The binder covers a patch of KWG Leptospira, a protein from Chryseobacterium, where a helical stretch rich in aromatic side chains sits alongside several strands and loops dotted with charged residues.

The target sequence: MISKYLWIFLMFMSCVVFSQEQNYIPYRKGKVWGLCDTYKFITVQPQYNSISWYDESAKGFHTEQNGKFGIIGPNSTVIMPFISDEPIAVVGDRFLVFDRWSYYYYSMKTKMRLEEYIQREKHPIYPINDRGWGEIEPFYRGDIKEAVLSWDDLSDEDIKMLKPFDNDQYELTFKRGFIEIASANTDIGIYIPELKKIFLNTPDLAHTDWGYYRGNPYVFTVNTSNLMGLVDVNSKEIYPNEYNTISLVDVHKLVYLSKVDPNHQNNLIFKTILPNNKVLDGKFEPAMQLWKNGNPFQLYYTIINGEKNYAGEDGTLYFEG

The starting design, a 63-residue minibinder: MKLLNRYIDLAEANFPSEDFKIFLKMAMKLMEIYPDPDDENKIIDKLEDFAREYLGIYFHFPR

Co-folded model of the target and the binder:
């Protein structure tokens, strides 16, 4: 008796919990857009020229069809018809719709146009905050440390490490955070003072620069075909010399790997390595974090034909075609 | 400033789009401060410092 009602209660609670994780991700199929959840279940069939993320103030999704904007709800209902030349704004309890020359107010309750309007030149809908110059001015005004080395920057240990090359048979060139060692116009290797280590070239492989990724140093390498690779401080291969470029995007914990498109020599093809080592085809960057099964679920986006297209940290693509 | 333009193009490819916007604003400001073409490498040096120390992005630009 009691166990039967417990099972019914648990089933009800489980259904309620799962229904609270409603995600509406812009989903592209070919040239048209709809919405899906994190499992790629379609909630709005792809049919629109564009669709936004949920706008809490509008209680819906800004949607474009045939060059006009409207608002639809989560269940595909039309909240505002496609009549605006720009995305519809919410001002208090009213919609602000742009019709060629003016912005017109519509009651959010009745959906009827009001008599009030604003001339186009006076609309202040979207204050733009572009991480402006104020956020980077301290850096620009001398907060950047001088990174090009000189002899005065070297410790006694650095000088000892370089001593075999501090003579007339070698040329030392001071660079940003490392020293190039050459002989007779031939690159011999580099010395990195922060690592207290010399990286010697082979006939097939040159060390060209270095950087950090997720708290560890790595050294960029180039082969005789001018293809880039990456090694660790023990010269263990991290990425083979197969790439046109390698970018360590440490701030977002991403790596970009590019190759020249064999069919279009002026174009690069990218792969993105995620923090969990999942690989995405394309150049992705962080988007918002959602929840999936009660856990954080990081989204990423890539630009395709000028539009953000989304992917999940598990490799799921919320677009096709 | 052919070398600087090549560097900016390479940064556009190797940076996330939002980080490149910040990088580009810094590049444009530095070009305002150092309008002399002979300062091209100084601008590139400062941009490399900015990318590594402020943006946290590492890639190799061959000169």
């Amino acid at each position: 008796m009691i166990s039967k009602y417990l099972w019914i209660f648990l089933m009800f609670m489980s259904c309620v919990v799962f229904s609270q994780e409603q995600n509406y991700i812009p989903y592209r199929k070919g040239k048209v857009w709809g919405l899906c959840d994190t499992y790629k279940f379609i909630t709005v069939q792809p049919q629109y020229n564009s669709i936004s993320w949920y706008d809490e103030s509008a209680k819906g999704f800004h949607t474009e069809q045939n060059g006009k904007f409207g608002i639809i709800g989560p269940n595909s209902t039309v909240i505002m018809p496609f009549i605006s030349d720009e995305p519809i704004a919410v001002v208090g309890d009213r919609f602000l719709v742009f019709d060629r020359w003016s912005y017109y107010y519509y009651s959010m309750k009745t959906k009827m146009r009001l008599e009030e309007y604003i001339q186009r030149e006076k609309h202040p809908i979207y204050p733009i905050n572009d991480r402006g110059w104020g956020e980077i001015e301290p850096f620009y005004r001398g907060d950047i440390k001088e990174a090009v080395l000189s002899w005065d920057d070297l410790s006694d240990e650095d000088i000892k490490m370089l001593k075999p090359f501090d003579n007339d048979q070698y040329e030392l060139t001071f660079k940003r955070g490392f020293i190039e060692i050459a002989s007779a116009n031939t690159d011999i290797g580099i010395y990195i003072p922060e690592l207290k280590k010399i990286f010697l070239n082979t006939p097939d492989l040159a060390h060209t620069d270095w950087g950090y990724y997720r708290g560890n140093p790595y050294v960029f390498t180039v082969n005789t075909s001018n293809l880039m690779g990456l090694v660790d401080v023990n010269s263990k291969e991290i990425y083979p010399n197969e790439y046109n470029t390698i970018s360590l995007v440490d701030v977002h914990k991403l790596v970009y790997l590019s190759k020249v498109d064999p069919n279009h020599q002026n174009n690069l093809i990218f792969k993105t390595i995620l923090p969990n080592n999942k690989v995405l085809d394309g150049k992705f960057e962080p988007a918002m974090q959602l929840w999936k099964n009660g856990n954080p679920f990081q989204l990423y986006y890539t630009i395709i034909n000028g539009e953000k297209n989304y992917a999940g940290e598990d490799g799921t693509l919320y677009f096709e075609g | 400033m052919k070398l600087l333009n090549r560097y900016i193009d390479l940064a556009e490819a190797n940076f996330p789009s939002e980080d490149f916007k910040i990088f580009l604003k810094m590049a444009m400001k530095l070009m305002e401060i150092y309008p002399d073409p002979d300062d091209e490498n100084k601008i590139i040096d400062k941009l490399e410092d900015f990318a590594r120390e402020y943006l946290g992005i590492y890639f190799h630009f061959p000169r």

The binder's second and third helices lie against the target's helical stretch, while its tail and the loop after its first helix reach the strands. All structures and binding effects here are computed rather than measured, so they could be mistaken. Each trial mutates the working design, the best so far, and is compared with it.

The P16L+K25E variant is predicted to bind the target far worse. Binder Pro16, in the loop before helix 2, rests against target Val249, His252, Tyr256 and Glu285, while Lys25, within that helix, pairs with target Asp130 and touches Trp133. Leucine would loosen the loop and glutamate would face a like charge, but the variant has no reliable pose to confirm either explanation.

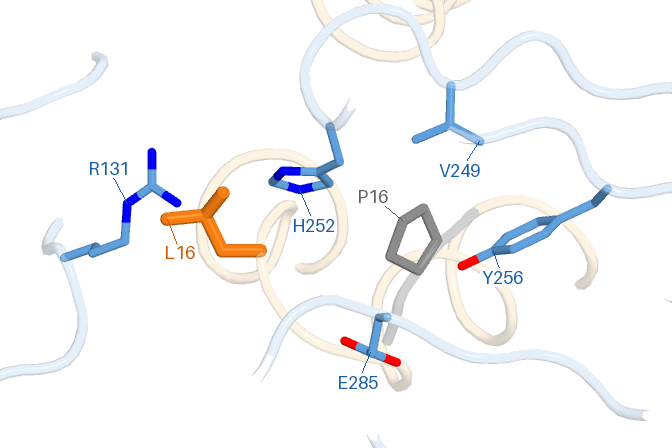
P16L overlaid on the earlier pose near target Val249, His252 and Tyr256, with the old side chain gray, the new one orange and target residues blue. These views use one predicted model apiece and draw its polar contacts as dashes; the discussion ignores those that don't recur across predictions.

Next is E18R+K29I, and predicted affinity drops sharply. In helix 2, Glu18 hydrogen-bonds through its backbone to target Glu285, and Lys29 lies against target Tyr140. The mutations reverse one charge and remove another. The modelled placement is too uncertain to show which matters.

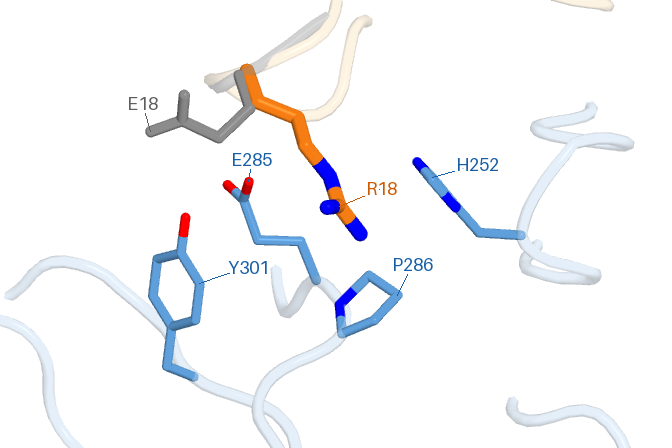
E18R overlaid on the earlier pose, near target His252, Glu285 and Tyr301.

With D19A+L30N, computed binding comes out much weaker than for the working design. Asp19, in helix 2, hydrogen-bonds to target His252, which alanine's side chain cannot do. Leu30 has no consistent target contact, though a polar replacement might unsettle the helix. Again, no dependable pose emerges.

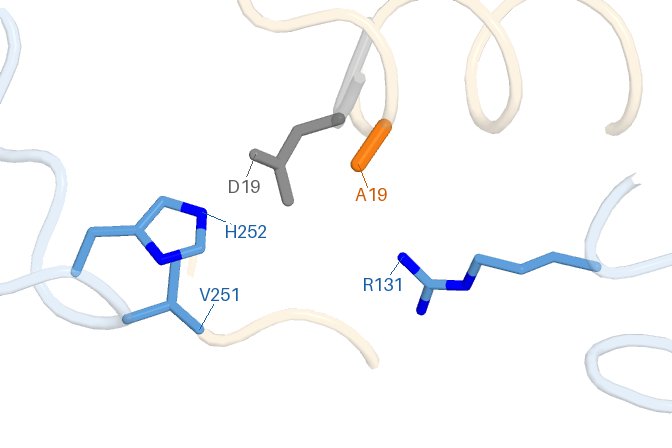
D19A overlaid on the earlier pose, near target Arg131, Val251 and His252.

The R52K+G56L variant is predicted to bind better. In helix 3, Lys52 keeps arginine's salt bridge to target Asp209, but loses the hydrogen bond to Trp210's backbone and sits against the like-charged Arg176. In the tail, Leu56 retains glycine's backbone hydrogen bonds with target Asp250 and Val251 and adds packing against Val251.

That hydrophobic contact plausibly outweighs the losses, which include binder Asp45's salt bridge and hydrogen bonds from Glu18 and His60, though neither mutation is tested alone. Both enter the working design.

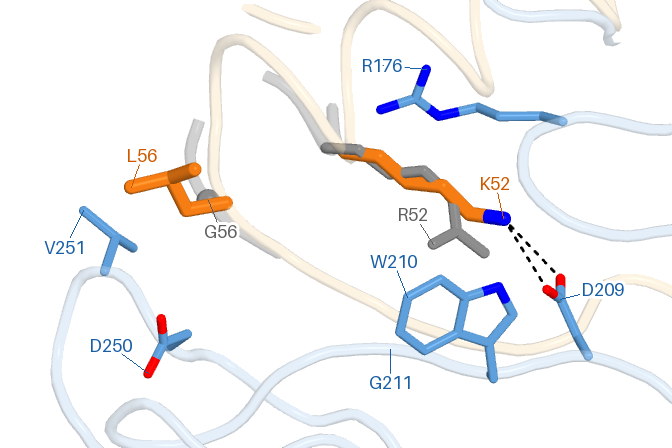
R52K+G56L, with target Arg176, Asp209, Asp250 and Val251.

Then comes P62K, and modelled affinity worsens. Pro62, near the tail's tip, makes no lasting contact, whereas lysine touches and hydrogen-bonds to target Asn226. Binder Asn14 loses its packing on target Ser247 but reaches Phe270, and binder Phe59 reaches Thr245. These contacts do not explain the decline; perhaps proline's stiffness helps the tail.

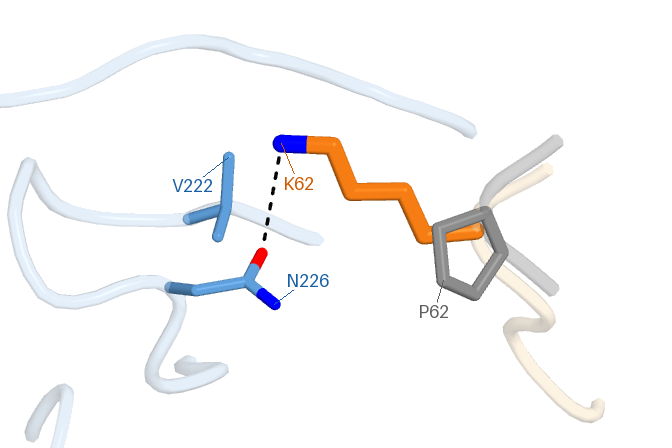
P62K, with target Val222 and Asn226.

With D19V, predicted binding is far weaker than for the working design. Valine only grazes target Val251 and His252, and aspartate's hydrogen bond to His252 is gone. Together with the earlier alanine variant, this suggests the position needs a polar partner for that histidine.

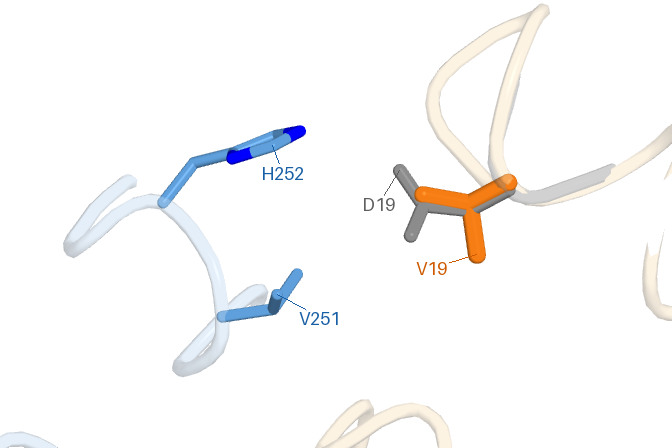
D19V, with target Val251 and His252.

The H60Y variant is expected to bind about equally. Tyrosine rests on the same target residues as histidine: Thr208, Asp209, Phe220 and Met228. This tail position seems to accept either flat ring, and the working design keeps histidine.

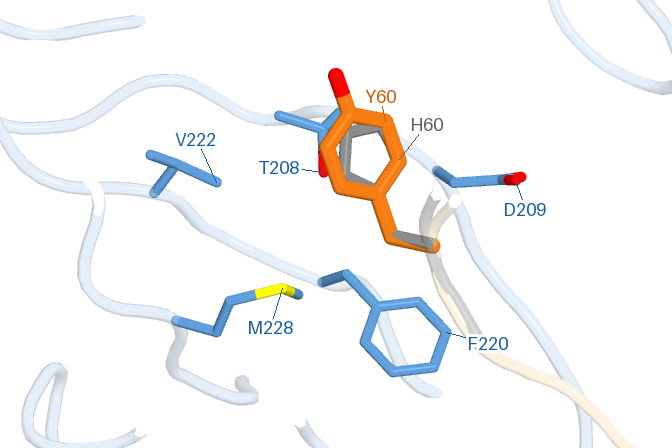
H60Y, with target Thr208, Asp209, Phe220 and Met228.

Next is F59Y, and computed affinity falls steeply. Phe59, in the tail, lies on target Ser247; tyrosine also touches Thr245 and Ile246, while binder Asn14 loses its packing on Ser247. The added hydroxyl may crowd this spot or be buried without a partner, so touching more of the target need not help.

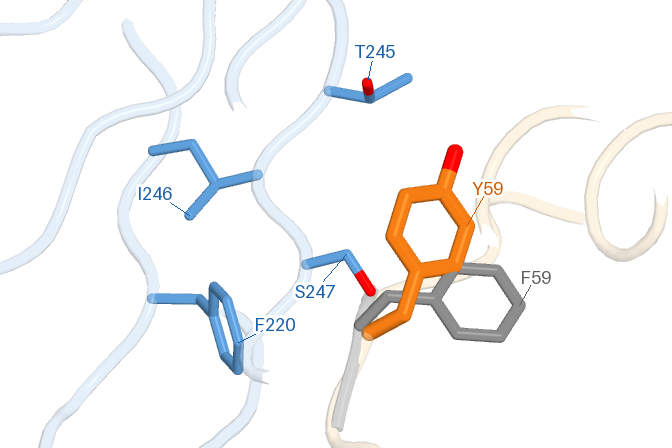
F59Y, with target Thr245, Ile246 and Ser247.

With K29L+Y58W, modelled binding comes out much weaker. Leu29 keeps lysine's contact with target Tyr140 but loses Trp133, while binder Leu30 gains a contact with target Ile144. In the tail, Tyr58 nestles among target Gly211, Tyr212, Phe220, Leu248 and Asp250. Tryptophan keeps the backbone hydrogen bond with Leu248 but loses Phe220 and Asp250. The larger ring may fit poorly, though either mutation could be responsible.

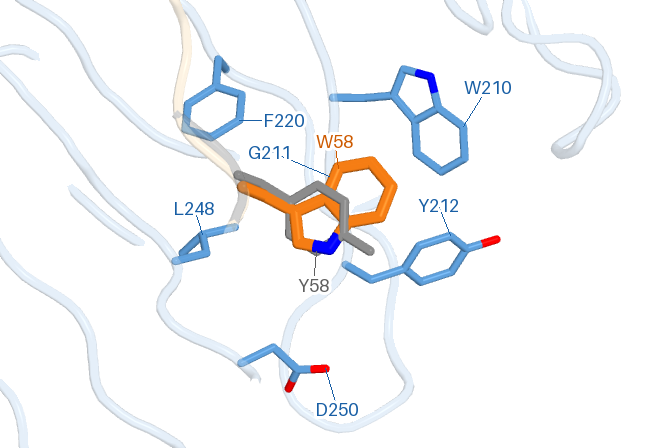
Y58W, with target Gly211, Tyr212, Phe220, Leu248 and Asp250.

The L10N+E53R variant is predicted to bind worse. Position 10, in helix 1, has no regular target contact before or after. Glu53, in helix 3, forms a salt bridge with target Arg176, whereas arginine merely brushes Ile144 and Lys145. Binder Glu18 regains its backbone bond to target Glu285, but reversing a charge beside basic target residues may cost more. Losing leucine could also weaken the binder's fold.

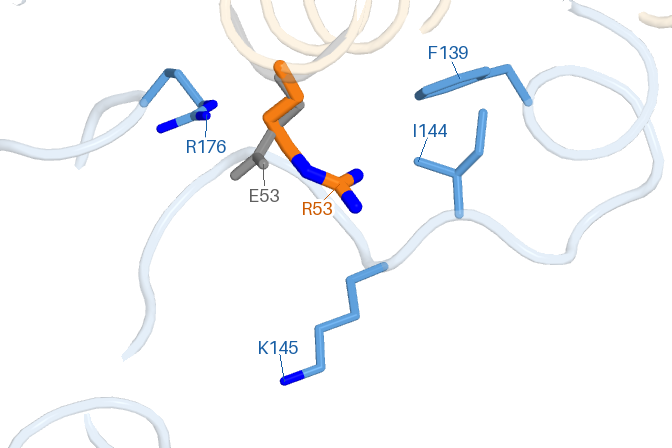
E53R, with target Ile144, Lys145 and Arg176.

Then comes E53P+I57L, and predicted affinity plunges. Proline removes Glu53's charge pairing with target Arg176 and tends to break helices. Leucine reshapes the tail side chain that sits on target Val249. Disruption of helix 3 is a reasonable guess, but the variant cannot be placed with confidence.

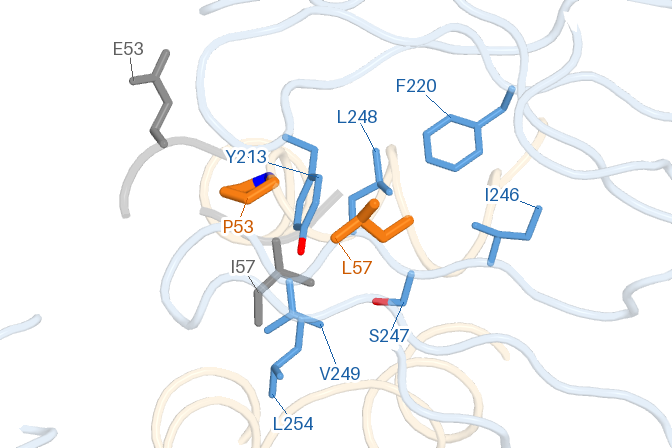
I57L from E53P+I57L, overlaid on the earlier pose near target Ser247, Leu248 and Val249.

With L56I+Y58M, computed binding is far weaker. Ile56 keeps leucine's backbone bonds and packing on target Val251, and also touches Asp250. Met58 holds on to target Gly211 and Leu248 but loses Tyr212, Phe220 and Asp250. Binder Asn14 and Lys29 also shed contacts. The missing aromatic ring is the likelier cause, although it is not isolated here.

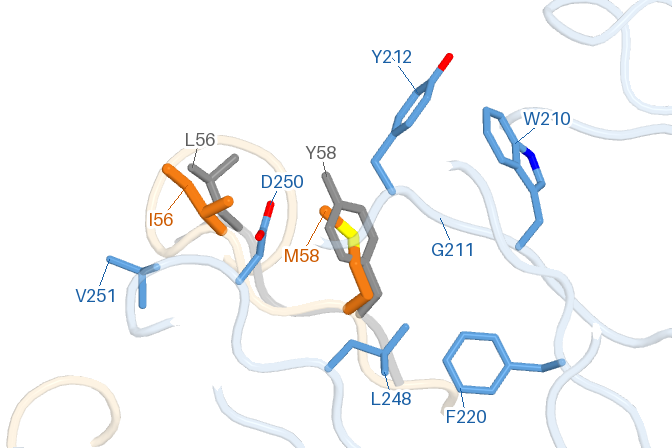
L56I+Y58M, with target Tyr212, Phe220, Leu248, Asp250 and Val251.

The Y54F variant is expected to bind far worse. Tyr54, in helix 3, packs against target Ile136 and Phe139 and hydrogen-bonds to the backbone of Glu135. Phenylalanine keeps the packing and touches Glu135 but cannot make the bond, and binder Asn14 slips off target Ser247. Only a hydroxyl has been removed, which suggests that it helps anchor the ring.

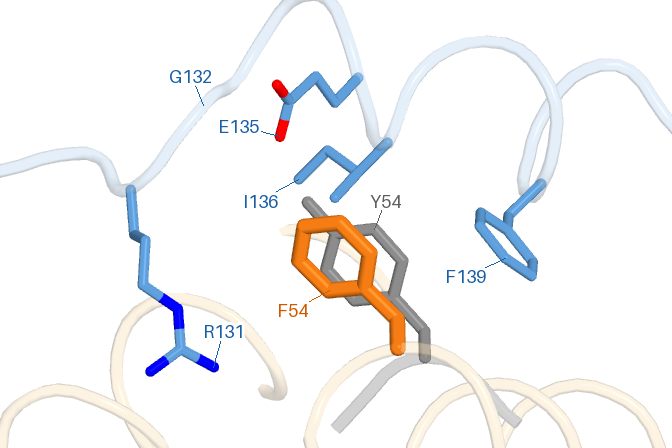
Y54F, with target Glu135, Ile136 and Phe139.

Next is F15M, and modelled affinity improves. Both side chains leave this loop position with the same contact, a backbone hydrogen bond to target Lys283. Nearby, binder Glu18 recovers its backbone bond to target Glu285, while Asn14 loses a hydrogen bond to Thr245. The contacts offer no clear explanation, though flexible methionine may let the loop settle better. F15M joins the working design.

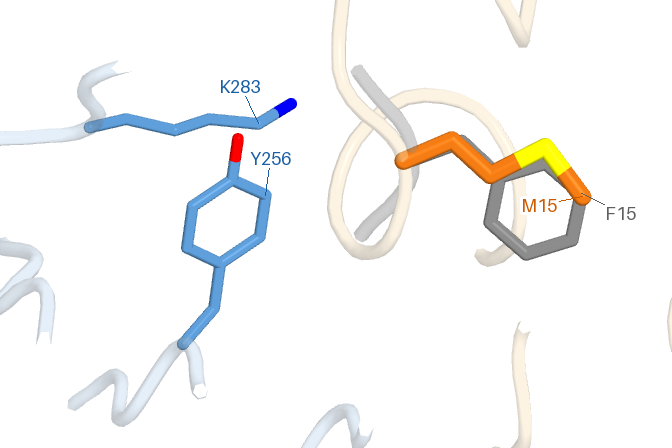
F15M, with target Tyr256 and Lys283.

With I33L+Y58M, predicted binding comes out much weaker. Leu33, in helix 2, touches target Tyr140 just as isoleucine does. Met58 keeps its backbone bond but shifts toward target Asp209 and Trp210, giving up packing on Tyr212, Leu248 and Asp250. Binder Asp19 and Ile22 gain contacts with target Arg131, while Glu18 and His60 lose contacts. Y58M has now fared badly with different partner mutations, strengthening the case for tyrosine.

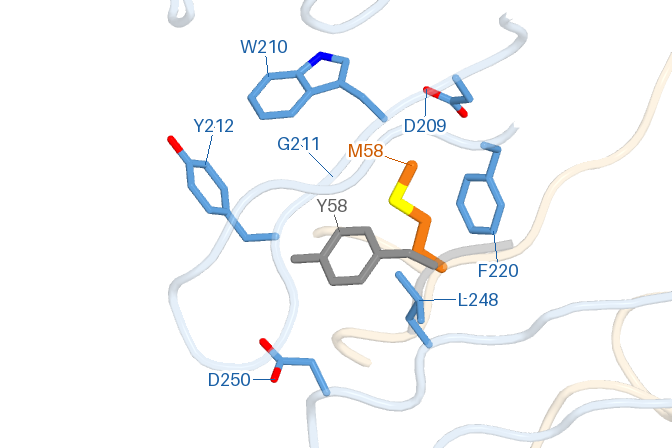
Y58M, with target Asp209, Trp210, Tyr212, Leu248 and Asp250.

The D49T variant is expected to bind about equally. In helix 3, threonine trades aspartate's salt bridge with target Arg176 for a hydrogen bond to it, also touching Ile144 and bonding to the backbone of Lys145. Binder Lys46 gains contacts with target Ile144 and Glu146, while Lys52 comes close to the like-charged Arg176. Gains and losses seem to cancel, and aspartate stays.

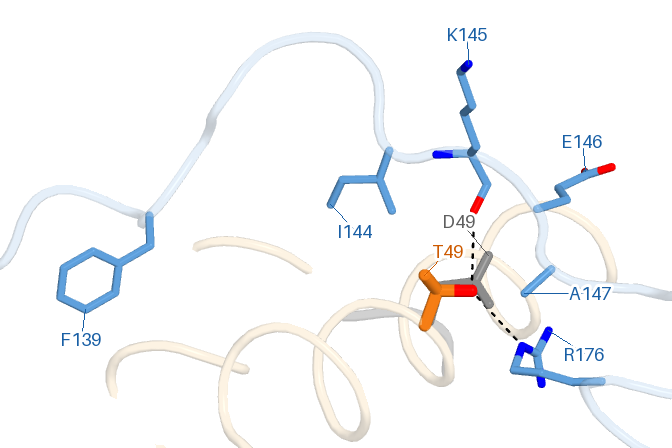
D49T, with target Ile144, Lys145 and Arg176.

The best design overall carries F15M+R52K+G56L. It has a confidently modelled interface and is predicted to bind far better than the start.

Its sequence: MKLLNRYIDLAEANMPSEDFKIFLKMAMKLMEIYPDPDDENKIIDKLEDFAKEYLLIYFHFPR

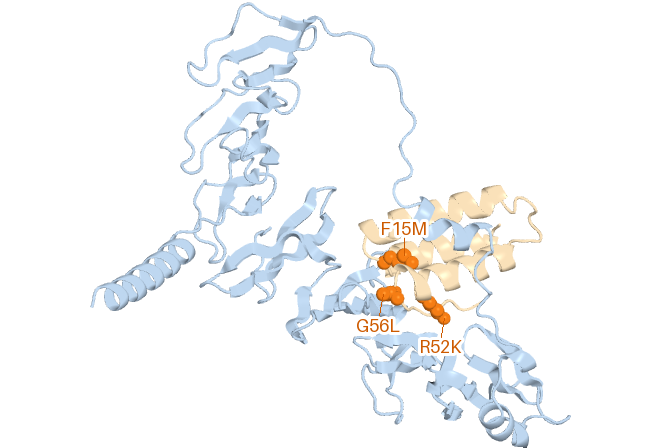
The final complex, with the target pale blue, the binder pale orange and the side chains changed from the start as orange spheres.

For this target, the predictions favor a binder tail that makes backbone hydrogen bonds with target Leu248, Asp250 and Val251 and holds well-fitted side chains against that stretch. That means tyrosine at 58, phenylalanine rather than tyrosine at 59, and histidine or tyrosine at 60. Leucine at 56 is favored together with lysine at 52, which pairs with target Asp209.

On the target's helical stretch, Ile136, Phe139 and Tyr140 take hydrophobic packing from binder Met26, Phe50 and Tyr54. The clearest polar preferences are Tyr54's hydroxyl for target Glu135 and binder Asp19 for target His252. Acidic side chains on helix 3 complement target Arg176, though threonine serves at 49. In the loop after helix 1, which meets target Lys283 through its backbone, methionine is favored over phenylalanine at 15.

The predictions argue against removing the polar groups at 19 and 54, adding a hydroxyl at 59 or swapping Pro62 for lysine. More tentatively, since these mutations come only in pairs, they discourage tryptophan or methionine at 58, arginine or proline at 53, and charge reversals in helix 2.